The target is the FAD assembly factor SdhE.

Target sequence: MENYLNKLKYRSWHRGTKEADLFLGNFFDNNFSKMTKVQLKNYEKFLIEINDSELIYIIKKEKSWPESLPKDIIRLIEEYISSEDSRRKF

Starting binder sequence: SKEQEALRKELGSLAREANKVGAMKKAFKQLIKIKDLIEGGTPKELKKAKKELKKLRKYIEKKKKEAQ

This is the structural model for those sequences.
């Protein structure tokens, strides 16, 4: 488990743009502990399949999620976006 | 089990607090250890998970005070 979680943490923080790094890196750090083994596997698939430029438009609500992406992961990300933990203070 | 569910929620809360106070690099391995104990789910593992959660909570609370 530790090596797999280290791999996912690394991939989340090393997307290649500051925006994607910060979003996915913080998402993973805040949410990995509650993910089941199935969800972690689906998150890995999500990381492989998501286009980082497209991700930024999607979280800004300017584009829809591709249907090919794991829906359980999309749900977790949407919950994170709506939470205080996604960093936007009011 | 319901005990596992409660412990997962507590672990999730600690992970979020650790990230908020900049302690994730140091806390990450311990969070994984506790997660593995919780998912193992035996009475012995859950007892150890509770013990390790208490230690990690004390560490995170200390880091929260230092961040004030």
């Amino acid at each position: 488990m530790e090596n797999y979680l280290n791999k996912l943490k690394y991939r989340s923080w090393h997307r290649g743009t500051k925006e994607a790094d910060l979003f996915l890196g913080n998402f993973f750090d805040n949410n990995f502990s509650k993910m089941t083994k199935v969800q972690l596997k689906n998150y890995e698939k999500f990381l492989i399949e998501i286009n980082d430029s497209e991700l930024i438009y999607i979280i800004k609500k300017e584009k829809s999620w591709p249907e090919s992406l794991p829906k359980d992961i999309i749900r977790l990300i949407e919950e994170y976006i709506s939470s205080e933990d996604s960093r936007r203070k009011f | 089990s319901k005990e596992q569910e409660a412990l997962r929620k507590e672990l999730g809360s600690l992970a979020r607090e650790a990230n908020k106070v900049g302690a994730m690099k140091k806390a990450f391995k311990q969070l994984i250890k506790i997660k593995d104990l919780i998912e193992g789910g035996t009475p012995k593992e859950l007892k150890k998970a509770k013990k390790e959660l208490k230690k990690l909570r004390k560490y995170i609370e200390k880091k929260k005070k230092e961040a004030q």

All structures and outcomes described here are computed predictions, plausible but not verified by measurement.

The first candidate mutates binder arginine 16 to histidine. This first-helix arginine lies against target Asn30 and forms a salt bridge with target Asp85. In terms of binding the target, the mutation is predicted to make the binder inferior to the starting design. His16 hydrogen bonds to target Asn30 and touches target Arg87, which probably does not make up for the lost charge pair.

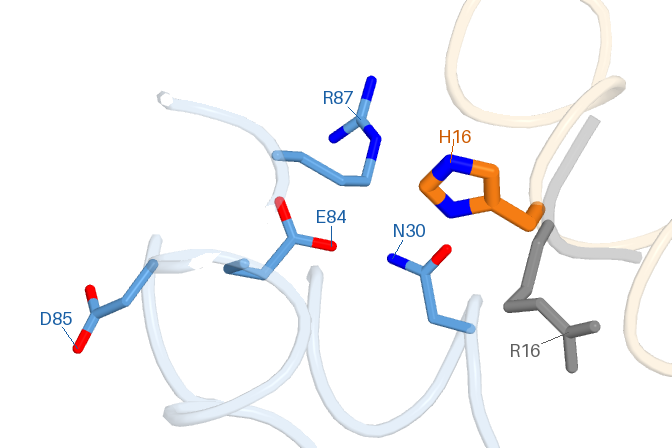
Arginine 16 to histidine, with the old side chain in gray, the new one in orange, and target Asn30, Asp85 and Arg87 in blue. Each close-up shows one of several predicted models, with close polar atoms joined by dashes; only those that persist from model to model count as bonds in the text.

The next candidate changes the same salt-bridging residue, arginine 16, to tyrosine. As a result, predicted affinity decreases. Tyr16 hydrogen bonds to target Arg87 but leaves target Asn30 and Asp85, again suggesting that a long, positive side chain suits this pose better than a ring.

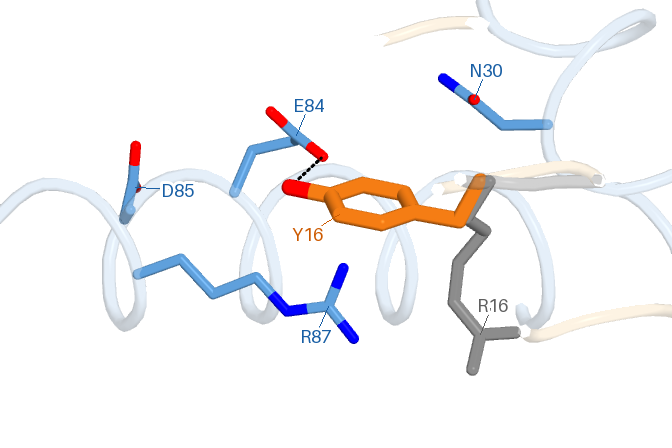
Arginine 16 to tyrosine, beside target Asn30, Asp85 and Arg87.

In the binder's second helix, mutating lysine 35 to isoleucine replaces a side chain that hydrogen bonds to the backbone of target Ser33 and Met35. Binding is expected to decrease sharply relative to the working design, still the starting sequence. Ile35 rests against target Phe32 and Ser33, but its side chain cannot donate hydrogen bonds, the likely cause of the loss.

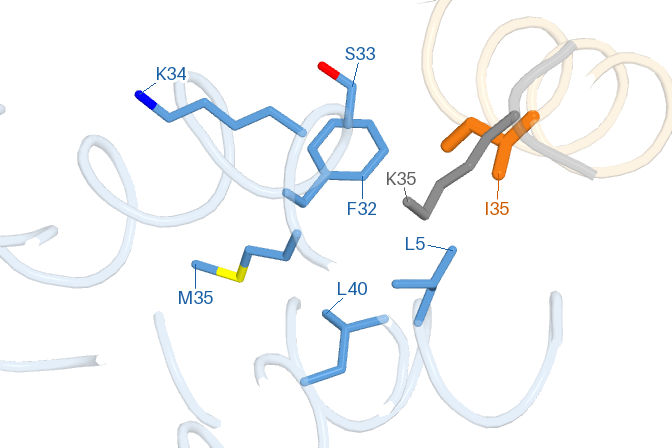
Lysine 35 to isoleucine, near target Phe32, Ser33 and Met35.

Another candidate mutates binder isoleucine 32, which sits against target Glu2 and Leu5, to asparagine. This variant shows much poorer predicted binding. It cannot be placed reliably on the target, so its contacts are unknown, but a polar amide is presumably a poor partner for the target's leucine.

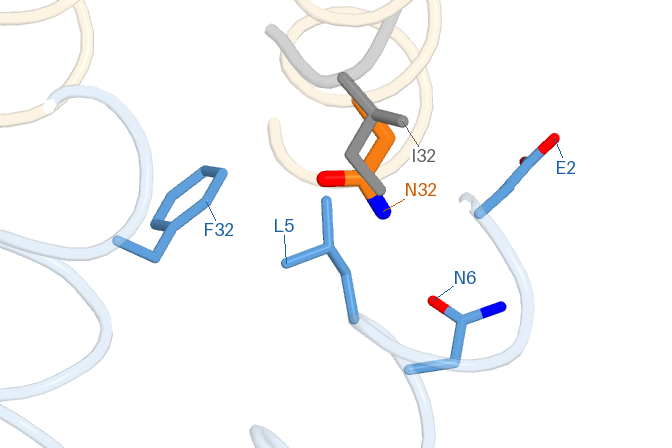
Isoleucine 32 to asparagine, with target Glu2, Leu5 and Phe32.

Binder methionine 24, in contact with target Asp29 and Phe32, is next changed to glutamine. The mutation is predicted to make the binder far inferior to the working design. Gln24 hydrogen bonds to target Lys9 and Asp29 but loses target Phe32. The new polar bonds appear to be worth less than methionine's fit against the aromatic ring.

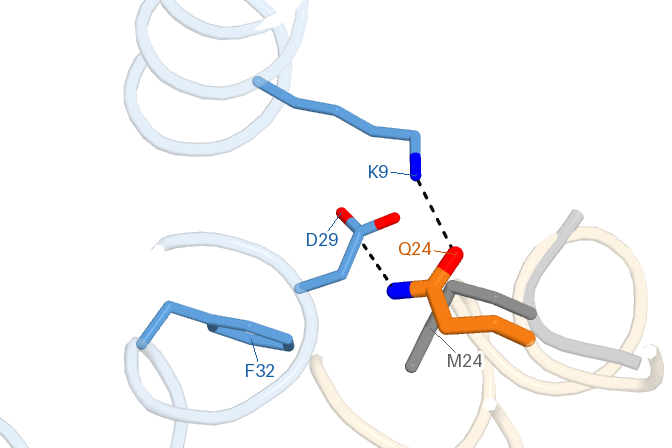
Methionine 24 to glutamine, among target Lys9, Asp29 and Phe32.

One candidate combines glycine 12 to serine, arginine 16 to glutamate, isoleucine 32 to methionine and lysine 35 to histidine. On the target, the glycine grazes Ser33, the arginine pairs with Asp85, the isoleucine meets Glu2 and Leu5, and the lysine bonds to the backbone. With these mutations, predicted affinity holds, and the working design is retained.

The pose shifts, with binder Ser12 touching target Lys34 and binder Glu16 making no lasting contact. Binder Met32 meets target Leu5, Asn6 and Phe32, while binder His35 reaches target Leu5 and Leu40 and bonds to the backbone of target Phe32 and Met35. These gains may offset the lost salt bridge, although the individual effects cannot be separated.

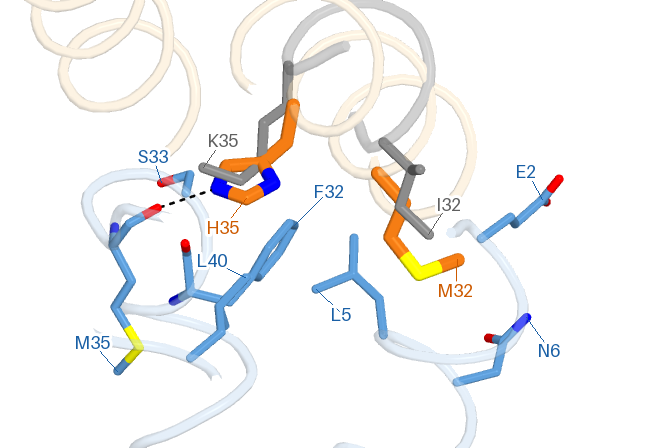
Lysine 35 to histidine and isoleucine 32 to methionine, with target Leu5, Phe32, Met35 and Leu40.

Mutating binder alanine 15 to lysine alters a first-helix residue that only brushes target Asp29 and Ser33. Once this change is made, binding is expected to fall far below that of the working design. No dependable pose emerges, possibly because a long side chain lacks room so close to the target.

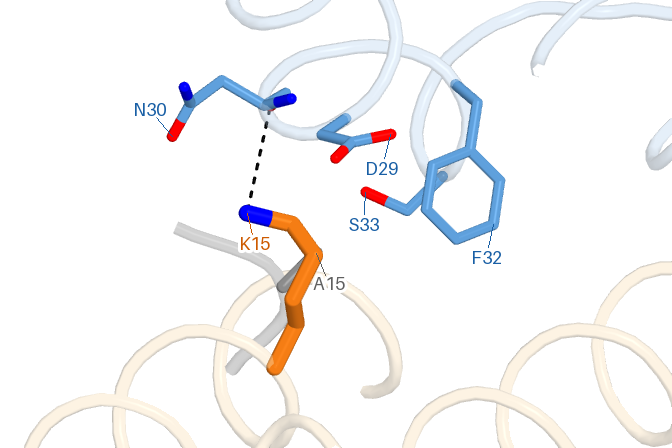
Alanine 15 to lysine, near target Asp29, Asn30 and Ser33.

The next mutation is binder phenylalanine 28 to isoleucine. The ring contacts target Leu5, Asn6, Lys9, Phe32 and the target's own Phe28. The variant shows better predicted binding and becomes the working design. In a shifted pose, Ile28 lies against target Lys9, Asp29 and Phe32. Binder Arg8 gains target Lys34 and Thr36, and binder Met24 gains target Asn30, while binder Arg16 loses its salt bridge. The benefit may come from the smaller hydrophobic side chain letting the binder settle differently.

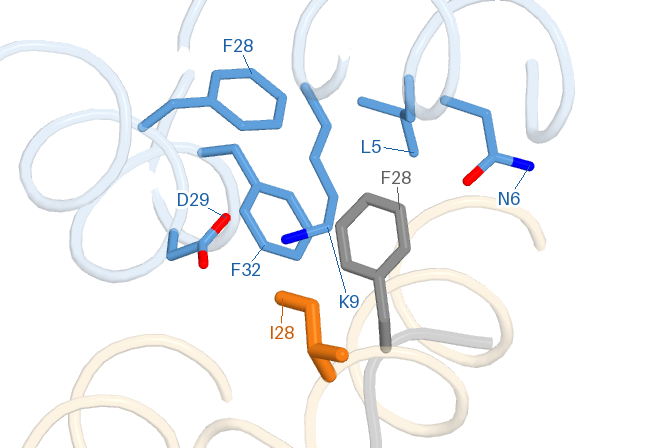
Binder phenylalanine 28 to isoleucine, among target Leu5, Lys9, Phe28, Asp29 and Phe32.

On this background, binder glycine 12, which skims target Ser33, is changed to proline. In terms of predicted binding, the candidate is on par with the working design and is not adopted. Pro12 contacts target Ser33 and Lys34, but binder Arg8 loses its contacts and binder Glu39 loses a backbone hydrogen bond with target Lys37, so the effects may cancel.

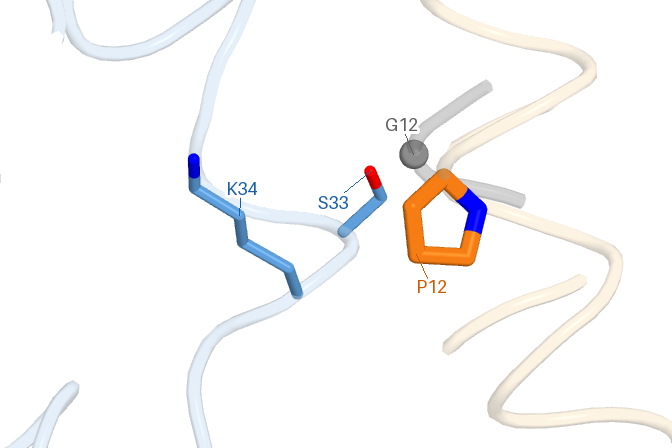
Glycine 12 to proline, beside target Ser33 and Lys34.

A further candidate carries arginine 8 to glutamine, serine 13 to arginine, isoleucine 32 to valine and aspartate 36 to lysine. Beforehand, binder Arg8 touches target Lys34 and Thr36, and binder Ser13 has no stable partner. The isoleucine meets target Glu2, Leu5 and Phe32, and the aspartate bonds to the backbone of target Met1 and Glu2. As a result of the mutations, computed affinity decreases greatly. No reliable pose is found. Reduced hydrophobic bulk at binder position 32 may contribute, but its effect is not isolated.

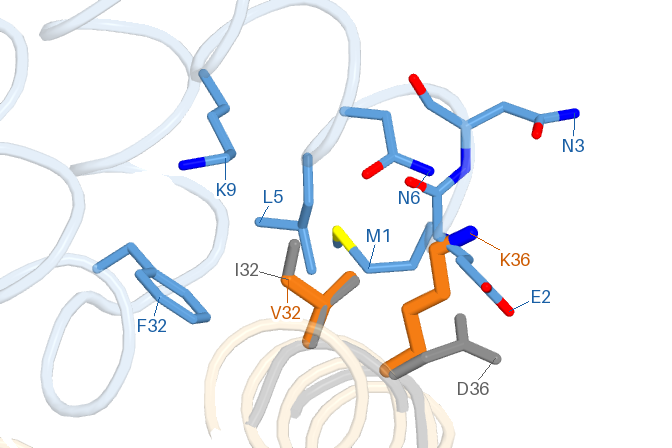
Isoleucine 32 to valine and aspartate 36 to lysine, overlaid on the working design's pose beside target Met1, Glu2, Leu5 and Phe32.

Arginine 8 to glutamate is then combined with isoleucine 28 to glutamate, leucine 31 to isoleucine and isoleucine 32 to glutamate. The arginine contacts target Lys34 and Thr36, and the other three original residues all touch target Phe32. Binding is expected to drop steeply relative to the working design. The binder's placement is uncertain, but putting two carboxylates into its hydrophobic face is a likely penalty.

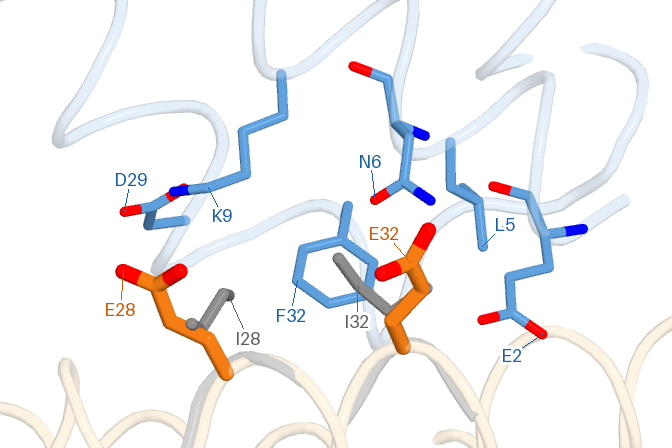
Isoleucines 28 and 32 to glutamate, overlaid on the working design's pose near target Glu2, Leu5, Asp29 and Phe32.

Binder lysine 35 is next mutated to tyrosine. Here the lysine touches target Leu5 and bonds to the backbone of target Phe32, Ser33 and Met35. The tyrosine variant shows poorer modelled binding. Its ring adds contacts with target Met1 and Leu40, but only the bond to target Met35 remains, and binder Arg8 and Glu39 lose contacts. Extra packing apparently does not replace the backbone bonds.

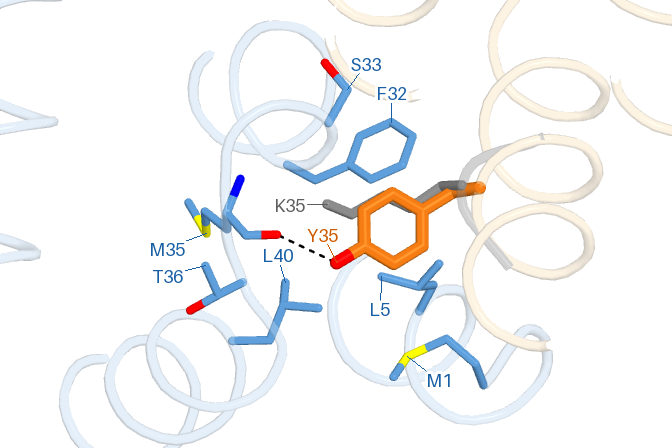
Lysine 35 to tyrosine, with target Met1, Phe32, Ser33, Met35 and Leu40.

The following candidate combines binder arginine 8 to glutamine, lysine 9 to glutamate, isoleucine 28 to phenylalanine and aspartate 36 to methionine. The arginine touches target Lys34 and Thr36, the lysine has no consistent contact, and the isoleucine meets target Lys9, Asp29 and Phe32. The aspartate bonds to the target's N-terminal backbone but lies near the like charge of target Glu2. Together, the mutations are predicted to make the binder superior, and this candidate becomes the working design.

Binder Gln8 bonds to the backbone of target Ser33, and binder Met36 rests on target Met1. The restored phenylalanine recovers its original contacts, and binder Arg16 again pairs with target Asp85. Relief of charge repulsion near target Glu2 may help, but no single mutation can be credited.

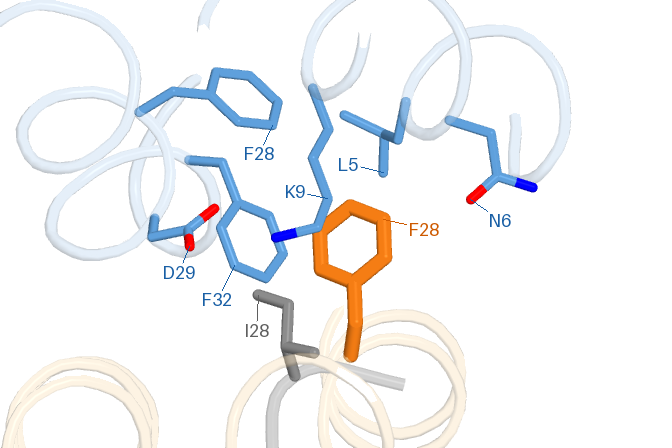
Binder isoleucine 28 to phenylalanine, among target Leu5, Asn6, Lys9, Phe28 and Phe32.

Binder lysine 29, which leans on target Glu2, is then changed to arginine. Predicted affinity holds, and the working design keeps lysine. Arg29 forms a salt bridge with target Glu2, which perhaps adds little because lysine already supplies a positive charge there.

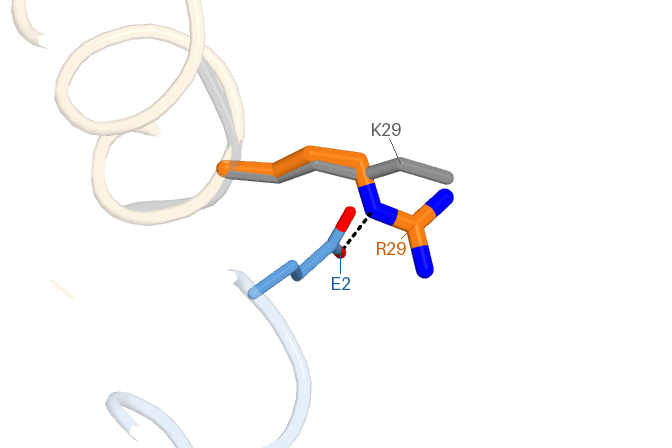
Lysine 29 to arginine, beside target Glu2.

Isoleucine 32 to asparagine recurs on the current working design, where the isoleucine again contacts target Glu2 and Leu5. Binding is expected to decrease greatly. Binder Asn32 keeps both neighbours, although binder Lys29 loses target Glu2. The position therefore seems to need hydrophobic character as well as contact.

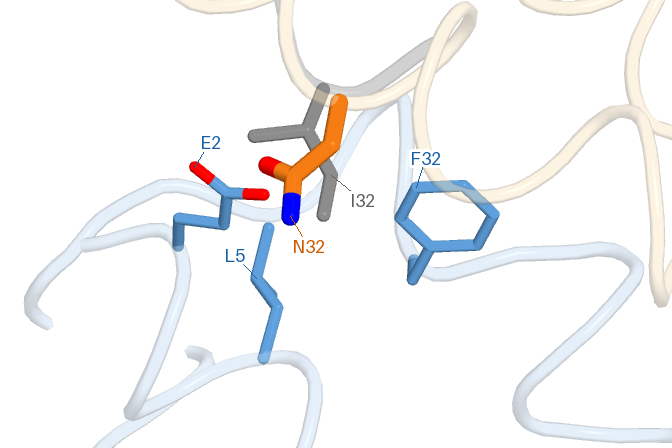
Isoleucine 32 to asparagine, near target Glu2, Leu5 and Phe32.

Another candidate mutates binder methionine 24, still against target Asp29 and Phe32, to tyrosine. This variant shows far poorer predicted binding. Tyr24 touches target Lys9 and bonds to the backbone of target Asp29. Like glutamine, it loses target Phe32, suggesting that a flexible, nonpolar chain reaches that ring more easily.

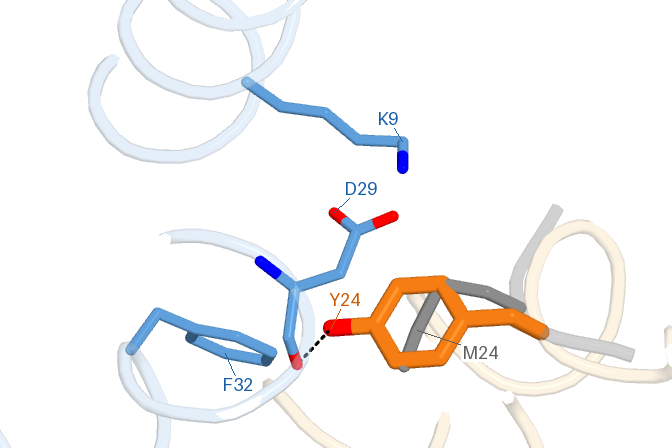
Methionine 24 to tyrosine, with target Lys9, Asp29 and Phe32.

Binder lysine 20 to serine is combined with phenylalanine 28 to valine, lysine 29 to alanine and lysine 35 to threonine. On the target, the original residues respectively lie near the like-charged Arg88, cover the patch around Leu5 and Phe32, touch Glu2, and bond to the backbone. The set is predicted to make the binder far inferior to the working design. No trustworthy pose results, plausibly because several contacting side chains are shortened at once.

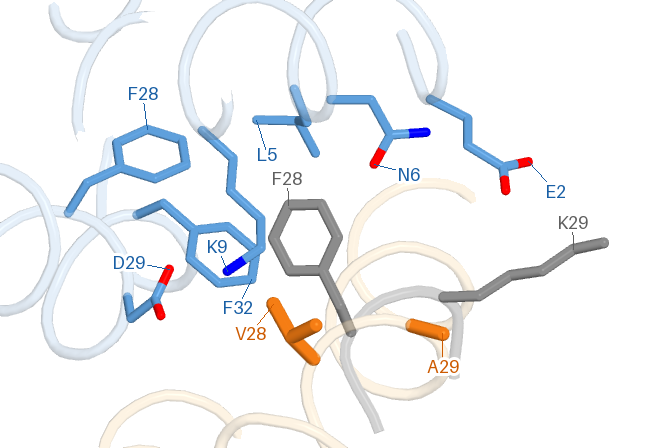
Binder phenylalanine 28 to valine and lysine 29 to alanine, near target Glu2, Leu5, Lys9 and Phe32.

The next candidate carries glycine 12 to glutamate, arginine 16 to methionine, asparagine 19 to tryptophan and methionine 36 to arginine. In that order, the old residues graze target Ser33, pair with target Asp85, bond to target Asn26 and contact target Met1. As a result of these mutations, predicted affinity falls sharply.

Binder Trp19 keeps the hydrogen bond and spreads over target Asp29, Asn30, Tyr80 and Asp85, and binder Glu12 touches target Lys34. However, binder Met16 cannot form the salt bridge, and binder Arg36 scarcely reaches the target. These losses may outweigh the added contact, though the cause is not isolated.

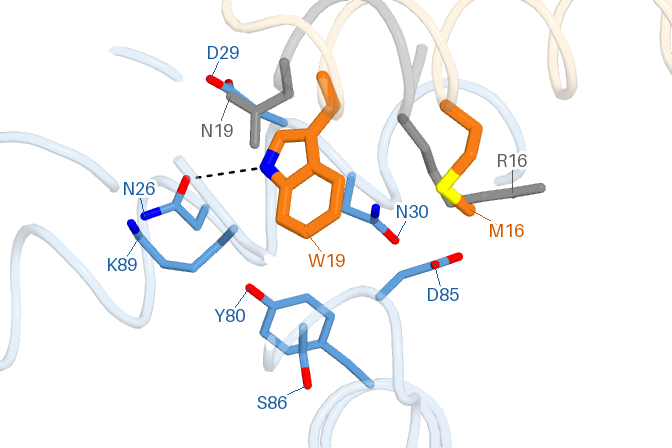
Asparagine 19 to tryptophan and arginine 16 to methionine, with target Asn26, Asn30, Tyr80 and Asp85.

Binder alanine 15, in light contact with target Asp29 and Ser33, is changed to glycine. Binding is expected to decrease relative to the working design. Gly15 makes no persistent contact, binder Arg16 loses target Asp85, and binder Met24 loses target Phe32. Glycine may loosen the helix or remove a small support for the pose.

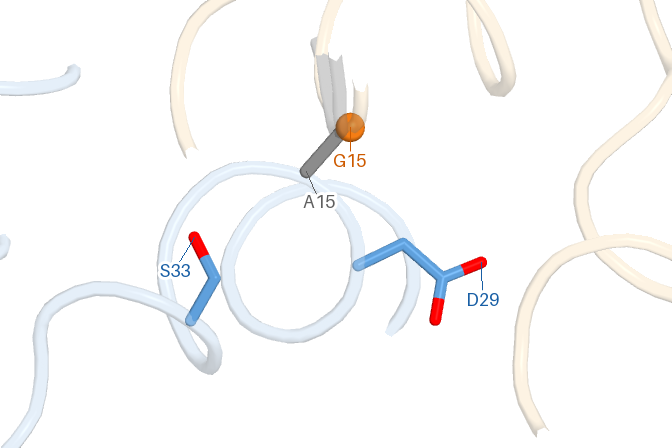
Alanine 15 to glycine, beside target Asp29 and Ser33.

The best design overall differs from the start by arginine 8 to glutamine, lysine 9 to glutamate and aspartate 36 to methionine. It is predicted to bind far better than the starting design, and its interface is modelled with confidence.

Final binder sequence: SKEQEALQEELGSLAREANKVGAMKKAFKQLIKIKMLIEGGTPKELKKAKKELKKLRKYIEKKKKEAQ

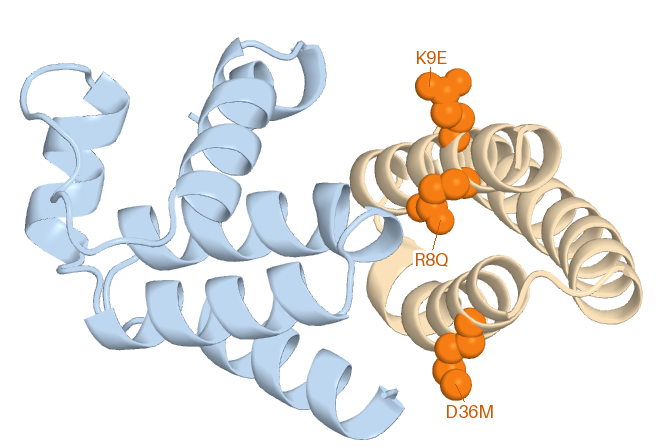
The final complex, with the target in pale blue, the binder in pale orange and the side chains that differ from the start as orange spheres.

The predictions favor a binder whose second helix presents a hydrophobic face, made of Met24, Phe28, Leu31 and Ile32, to the region around target Leu5 and Phe32. Binder position 24 prefers methionine to glutamine or tyrosine, position 28 accepts phenylalanine or isoleucine in different poses, and position 32 calls for a sizeable nonpolar side chain.

Around this face, they favor a side chain at binder position 35 that donates hydrogen bonds to the target backbone, as lysine does. Arginine at binder position 16 is preferred in poses where it reaches target Asp85, and alanine suits binder position 15. Binder Leu11, Asn19 and Lys29 add contacts with target Ser33, Asn26 and Glu2, respectively, while binder Gln8, Glu9 and Met36 are supported only as a group. The changes to avoid are polar or charged residues in the hydrophobic face, lysine or glycine at binder position 15, and trading the backbone hydrogen bonds of binder position 35 for extra bulk.